Target, the ATP-dependent Clp protease adaptor protein from Planctomycetota: MPSIGVSVTPELETDTETRLAPLFHVVLVDDQEHTYEYVVEMVSKVFRKSSEVSFRHAVEVDGTGRTILQTCALEVAELKRDQVKSYGGDWRLGSVTSMHAELERAE

Starting binder, a nanobody (VHH): QVQLVESGGGSVQAGGSLRLSCAASGVLDGLLMLGWFRQAPGKQREFVAAIIIFRGITYYADSVKGRFTITRDNAKNTMYLQMDSLKPEDTAVYYCNAFLYGRGGPSPSYWGQGTQVTVSS

In silico complex, binder last:
């Protein structure tokens, strides 16, 4: 019988959605293998952000070790994380690996 | 809580020079970056130059490297952009920007009102 409550709903009716899917942050993690130019390019293309916003993400990840690129439903967050991990290396440094992104449940 | 005031814009012939100033006031705790961005009509605002405070280095867009120089006078909380060898493509509204660390959330960014730079052929 406990499983019955799971099917529903609750009328937790939220301002966002009444669905039961929580939101996730797509978090870019700093490393020593990628330039500012790489981060701006990748963030602009993968997350459709302006160069201005993308540069601020680059500064934030460099200064704090991480930056939240997007907050969205799990399936979209997984797609975005996978796009970051498949973007490719940074030819400016001879790096062949993509940057790393992680998912973090939003409260 | 942070106020930025740009000055020094104007009109100049191609090949000329201008010096922009940005005076910062207010609470600047947690400052990550001071920078210049620009926006031409019908285009998105784009990065021009920045001082990365915590690294003590400067960064320039490829389109302005070698022509523009960003500096800071910490005693006056003023940032400058020296623009030399100006081209018509540099015509835009130039904005000063301060980017501060945000506790637990998105880091706040503050903008000046902008100053017009016009470069004639």
């Amino acid at each position: 019988m406990p499983s019955i409550g799971v099917s529903v709903t609750p009328e937790l009716e939220t301002d966002t959605e009444t669905r039961l899917a929580p939101l996730f942050h797509v978090v870019l993690v700093d490393d020593q293998e990628h330039t500012y130019e790489y981060v701006v390019e990748m963030v602009s293309k993968v997350f459709r952000k302006s160069s201005e916003v993308s540069f601020r993400h680059a500064v934030e990840v460099d200064g704090t070790g991480r930056t939240i690129l997007q907050t969205c439903a799990l399936e979209v967050a997984e797609l975005k994380r996978d796009q970051v991990k498949s973007y490719g290396g940074d030819w400016r440094l001879g790096s062949v690996t993509s940057m790393h992104a992680e998912l973090e449940r939003a409260e | 809580q942070v106020q930025l005031v740009e000055s020094g814009g104007g009109s100049v012939q191609a090949g000329g020079s201008l010096r922009l100033s940005c005076a910062a006031s207010g609470v600047l705790d947690g400052l990550l970056m001071l920078g210049w961005f620009r926006q031409a009509p019908g285009k998105q605002r784009e990065f021009v130059a920045a001082i990365i405070i915590f690294r003590g280095i400067t960064y320039y867009a490829d389109s302005v490297k070698g022509r523009f120089t960003i500096t800071r006078d910490n005693a006056k909380n003023t940032m400058y952009l020296q623009m030399d060898s100006l081209k018509p493509e540099d015509t835009a509204v130039y904005y000063c920007n301060a980017f501060l660390y945000g506790r637990g959330g998105p880091s706040p960014s503050y903008w000046g009102q902008g100053t017009q730079v016009t470069v004639s052929s």

The site was a largely helical surface comprising target Y36, E37 and much of the stretch from S50 to I68. All structures and binding outcomes were computed, not measured. Numbering runs sequentially along each chain, without an antibody scheme. Mutations were always in the binder, and each variant was built on and compared with the best design so far, termed the reference.

The starting binder could not be placed reliably on the target, so it had no defined contacts when F54->P + S107->T altered CDR2 and CDR3. The variant was predicted to associate less readily than the reference. It too lacked a dependable pose, leaving the decline unexplained.

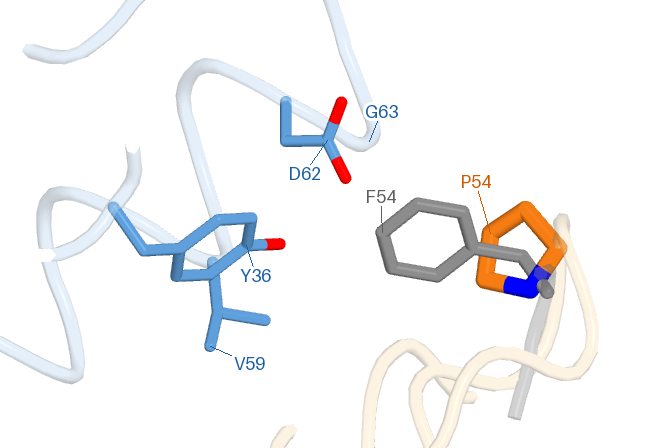
F54->P near target Y36, V59, D62 and G63, with the old side chain gray, the new one orange and target residues blue. Each close-up shows one of several predicted models, with close polar atoms joined by dashes; the description keeps to bonds found in a majority of the models.

I52->W + F99->L + S107->N changed the same loops, again at residues without known partners. Predicted binding was impaired. Placement stayed uncertain, and no single mutation could be blamed.

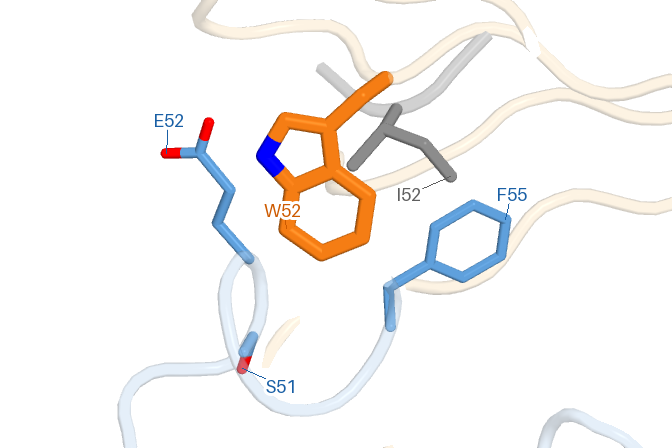
I52->W near target S51, E52 and F55, with the old binder superposed on the new pose.

L32->G + R55->F removed a CDR1 side chain and a CDR2 charge, neither with established contacts. According to the prediction, the binder became worse at holding the target. No reliable structure emerged to suggest why.

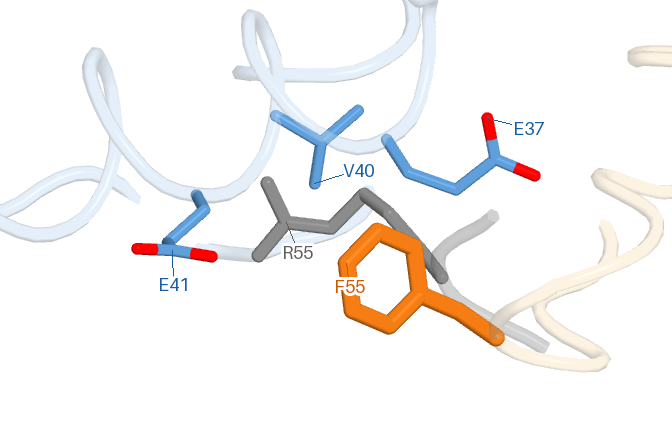
R55->F near target E37, V40 and E41, with the old binder overlaid on the new pose.

I57->E + Y59->H + S107->T replaced further unplaced residues of CDR2 and CDR3. Modelled binding was far better, and this variant became the reference. Binder H59 now lay against target Y36 and F55, whereas E57 and T107 found no consistent partner. Ring packing may have helped settle the pose, although the mutations were not separated.

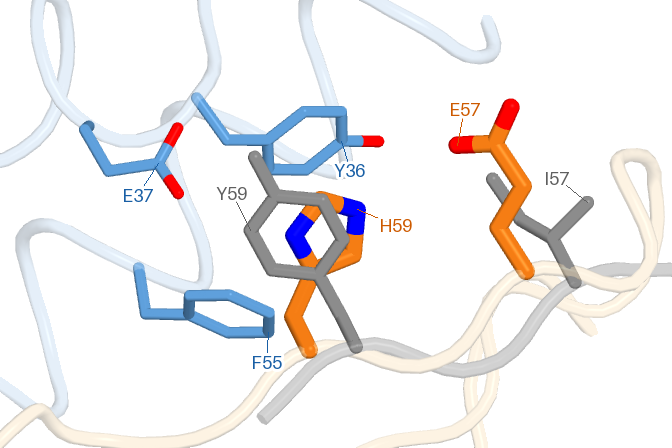
Y59->H and I57->E beside target Y36, E37 and F55.

N97->R lengthened a CDR3 residue that had only grazed target R56. With it applied, binding was presumably much reduced. The pose became uncertain, possibly because a long cation was crowded against the target's arginine.

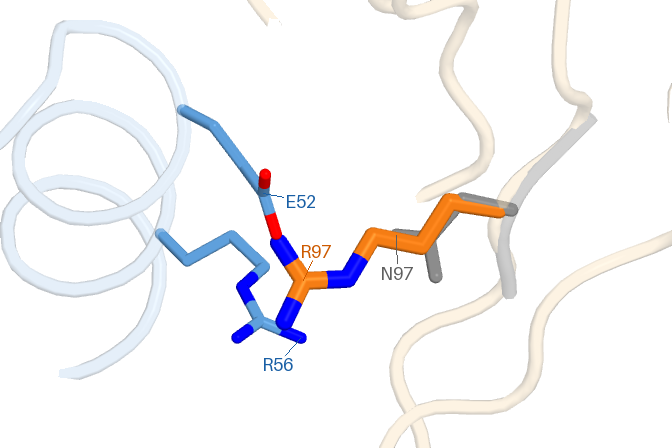
N97->R near target E52 and R56, with the variant superposed on the earlier pose.

I52->Y + G105->H enlarged a CDR2 residue resting on target Y36 and F55, together with a CDR3 glycine lacking stable contacts. Association was predicted to be far weaker. No trustworthy pose remained; tyrosine may have overfilled the aromatic patch, or the loop may have needed glycine's flexibility.

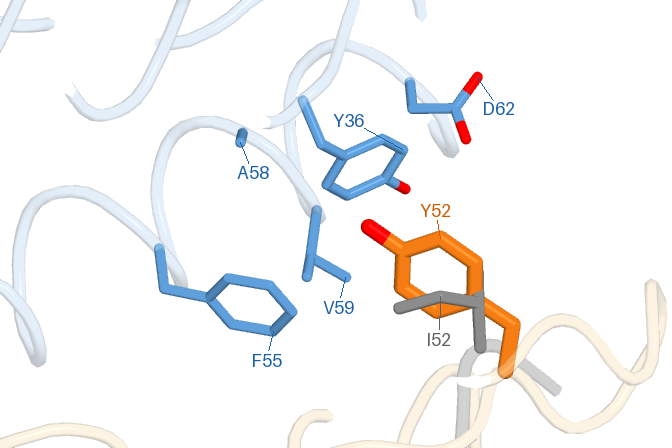
I52->Y near target Y36, F55 and V59, with the variant overlaid on the earlier pose.

S109->F replaced a CDR3 serine hydrogen-bonded to target R56. Computed binding was severely impaired. The binder lost its defined placement, plausibly because a bulky ring could neither fit there nor supply the hydroxyl's bond.

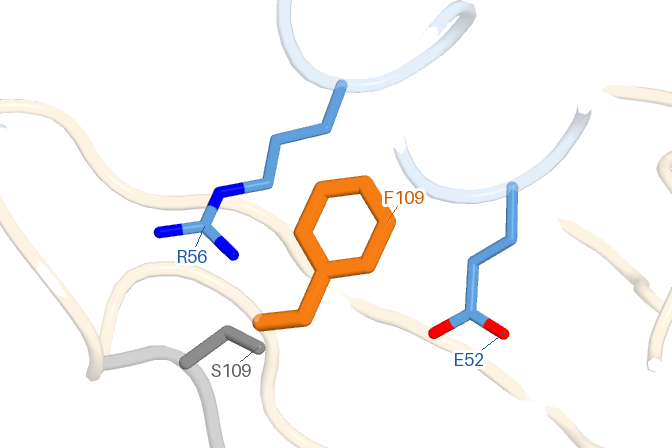
S109->F beside target E52 and R56.

F99->L trimmed a CDR3 side chain lying across target R56, V59 and E60. The prediction made the binder far better at holding the target, and the mutation was retained. Leucine touched only target V59, while framework F37 and W111 gained target R56 and binder L32 left target V59. A smaller hydrophobic residue perhaps let the framework settle closer.

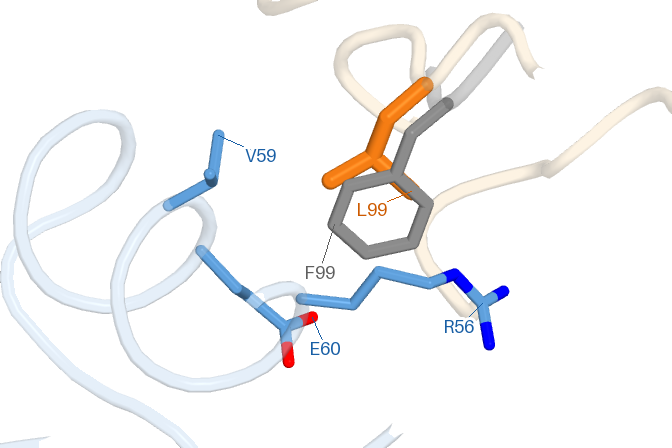
F99->L beside target R56, V59 and E60.

H59->Y + L100->I restored tyrosine where histidine met target Y36 and F55, and altered a CDR3 residue without persistent contacts. Modelled binding was worse than that of the reference. Tyrosine kept the same partners, I100 remained unengaged and binder I52 gained target V59, so the contacts did not explain the loss.

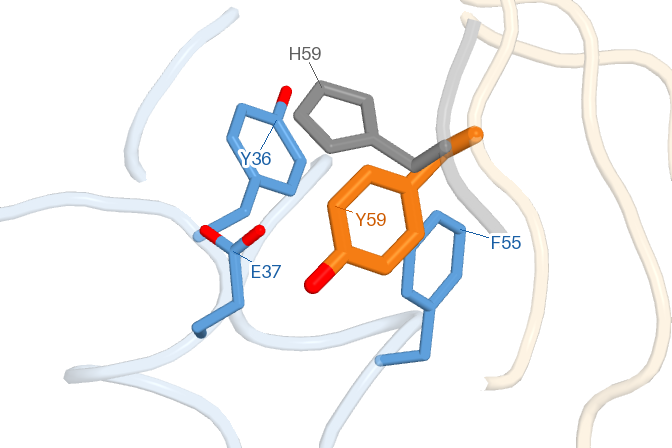
H59->Y beside target Y36, E37 and F55.

R55->I removed the CDR2 arginine that lay against target D62 and formed a salt bridge with it. Binding was expected to fall sharply. The pose was no longer dependable, suggesting that the charge pair had anchored the loop.

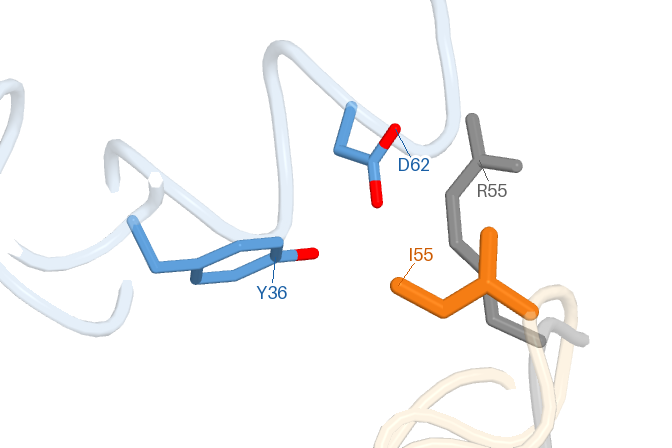
R55->I near target Y36 and D62, with the variant superposed on the earlier pose.

F54->R + H59->Y + T107->R changed the phenylalanine covering target D62 and G63, the histidine on target Y36 and F55, and a threonine by then packed against and hydrogen-bonded to target E60. The variant was predicted to associate far less readily. It had no reliable pose, so nearby acids evidently did not make up for the disturbance, whichever mutation caused it.

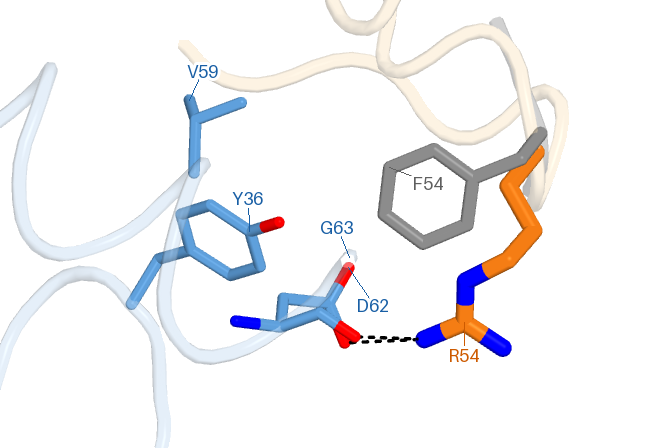
F54->R beside target Y36, V59, D62 and G63.

H59->V alone exchanged the ring contacting target Y36 and F55 for a short, branched side chain. Predicted binding was greatly impaired. Valine still met target F55 but not Y36, probably lacking the reach to span the two.

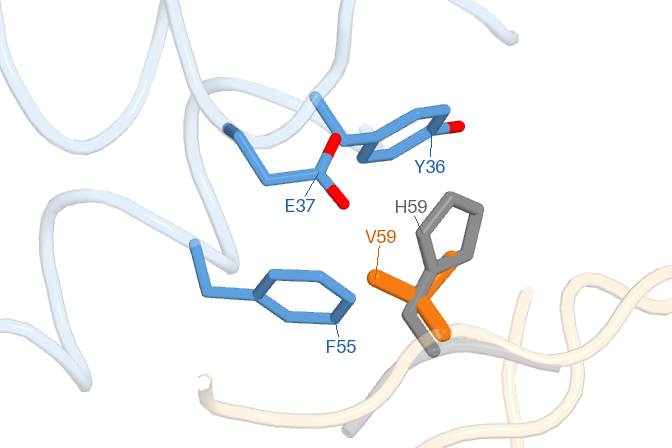
H59->V beside target Y36, E37 and F55.

Y101->D + T107->A altered CDR3 residues resting on target T64 and E60, respectively, the threonine also forming a hydrogen bond. According to the prediction, the binder held the target better, and both mutations were carried forward. D101 only brushed target T64, while A107 packed against target E60 and bonded to it through the binder's backbone, suggesting that the hydroxyl was dispensable. Binder I52 gained target V59, and L99 gained target R56 as binder F37 lost it. Closer seating may explain the improvement, but neither mutation was isolated.

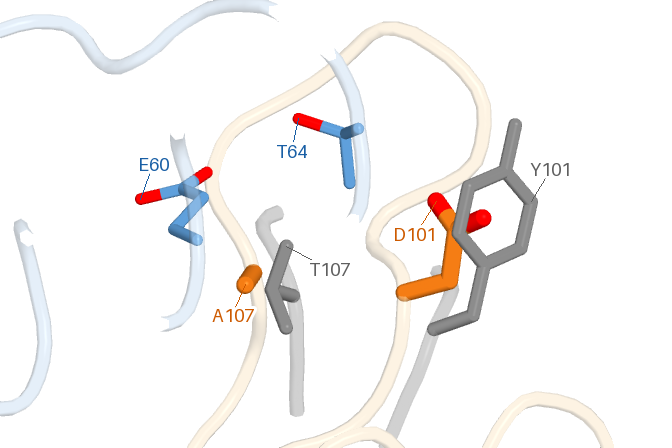
T107->A and Y101->D beside target E60 and T64.

F54->S + A107->Y replaced the ring over target D62 and G63 and the alanine bonded to target E60. Computed binding was poorer than the reference's. Y107 lay against target E60 and T64 and hydrogen-bonded to target T64 and the backbone of R66. However, S54 had no lasting partner, and binder I52 left target F55. Lost CDR2 packing may have outweighed the new bonds.

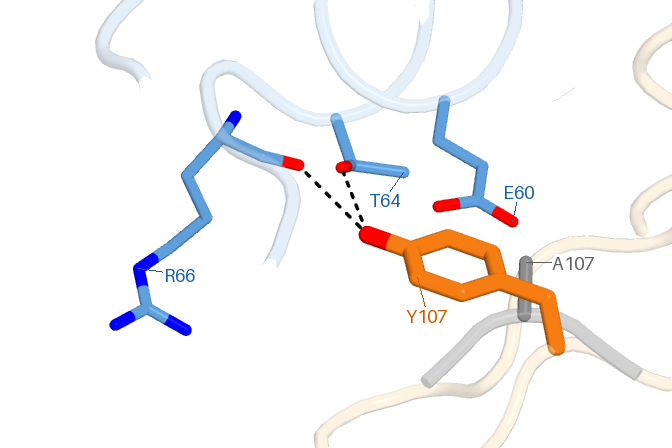
A107->Y beside target E60, T64 and R66.

I52->P + S109->T changed the isoleucine spanning target Y36, F55 and V59 and the serine against target R56. Binding was presumably much reduced. T109 kept its partner, but proline only skimmed target Y36 and V59. Framework Q44 and F47 released target S50 and S51, while binder L32 and F54 gained contacts, suggesting that the binder tilted once its hydrophobic support was shortened.

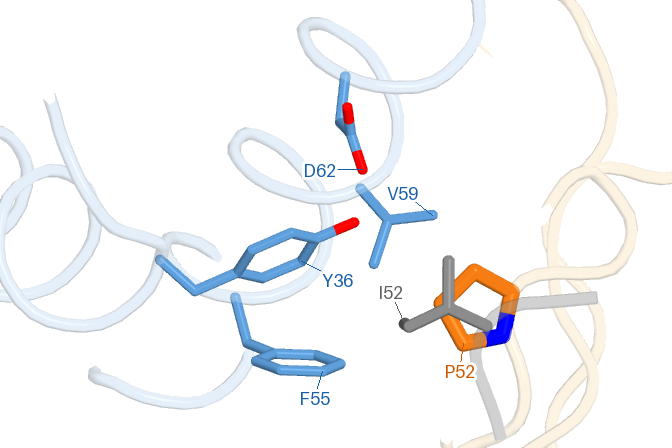
I52->P beside target Y36, F55, V59 and D62.

M33->F + G105->K replaced the CDR1 methionine on target F55 and V59 and a glycine marginally contacting target E60. Predicted association was far weaker. F33 kept both partners, and lysine merely grazed target E60 and I68. The framework again left target S50 and S51, perhaps because the rigid ring propped the surfaces apart, although lysine could also have contributed.

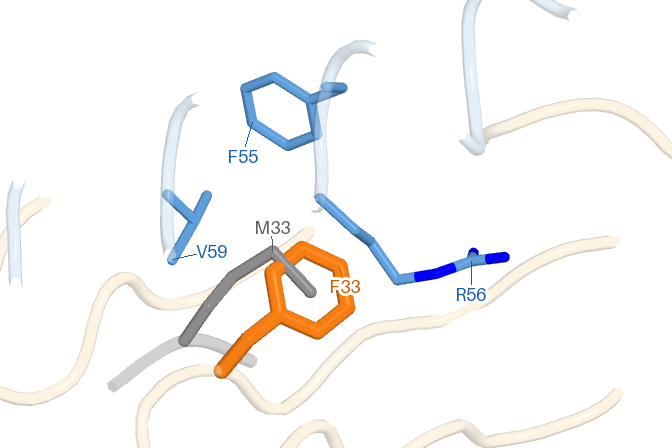
M33->F beside target F55, R56 and V59.

F54->V + L99->H + A107->R altered the residues contacting, in turn, target D62 and G63, target R56 and V59, and target E60. Modelled binding was badly impaired. No dependable pose survived; reduced nonpolar packing and crowding by arginine were both plausible causes.

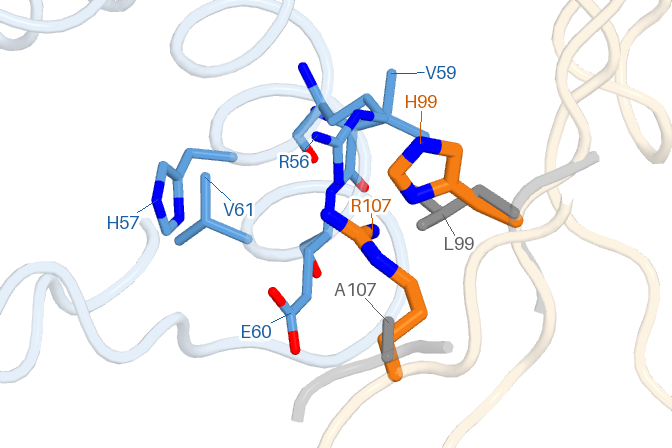
A107->R and L99->H near target R56, V59 and E60, with the variant overlaid on the earlier pose.

R55->K exchanged the cation paired with target D62. The prediction left the binder about as good at holding the target, and the reference was kept. Lysine preserved the salt bridge and packed against the aspartate. Given the isoleucine result, positive charge appeared to be what mattered here.

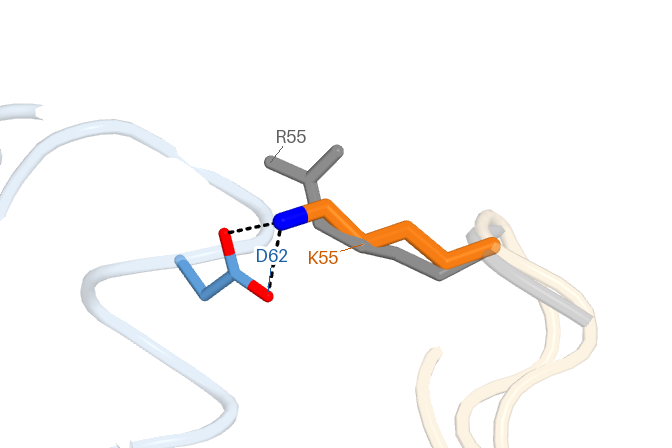
R55->K beside target D62.

The best design carried I57->E + Y59->H + F99->L + Y101->D + S107->A, and was predicted to bind far better than the start, with a confidently modelled interface.

Its sequence: QVQLVESGGGSVQAGGSLRLSCAASGVLDGLLMLGWFRQAPGKQREFVAAIIIFRGETHYADSVKGRFTITRDNAKNTMYLQMDSLKPEDTAVYYCNALLDGRGGPAPSYWGQGTQVTVSS

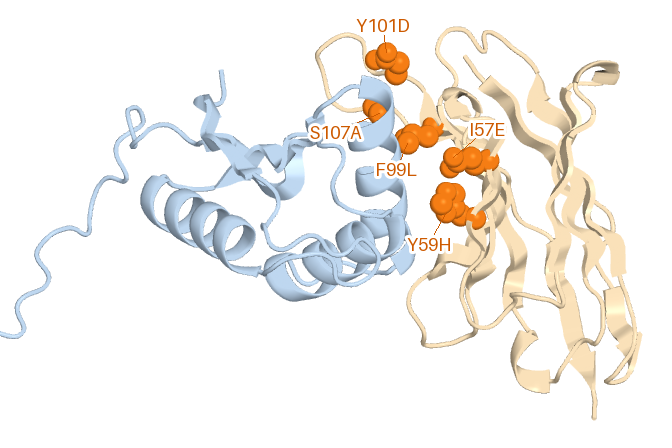
The final complex, with the target pale blue, the binder pale orange and side chains differing from the start as orange spheres.

Overall, the predictions favored close coverage of the hydrophobic patch at target Y36, F55 and V59 by binder M33, A50, I52, H59 and L99. Leucine was preferred to phenylalanine at binder position 99, and a ring to valine at 59. Target D62 called for arginine or lysine at binder position 55, with F54 alongside, although that phenylalanine was never changed alone. Small residues at binder positions 107 and 109 suited target E60 and R56. The framework completed the interface, with F37, Q44, R45, F47 and W111 against target S50 to R56, including a salt bridge from binder R45 to target E52. The predictions disfavored arginine at binder position 97, a bulky ring at 109 and loss of the charge at 55, and, less certainly because other mutations accompanied them, replacement of binder M33, I52 or F54.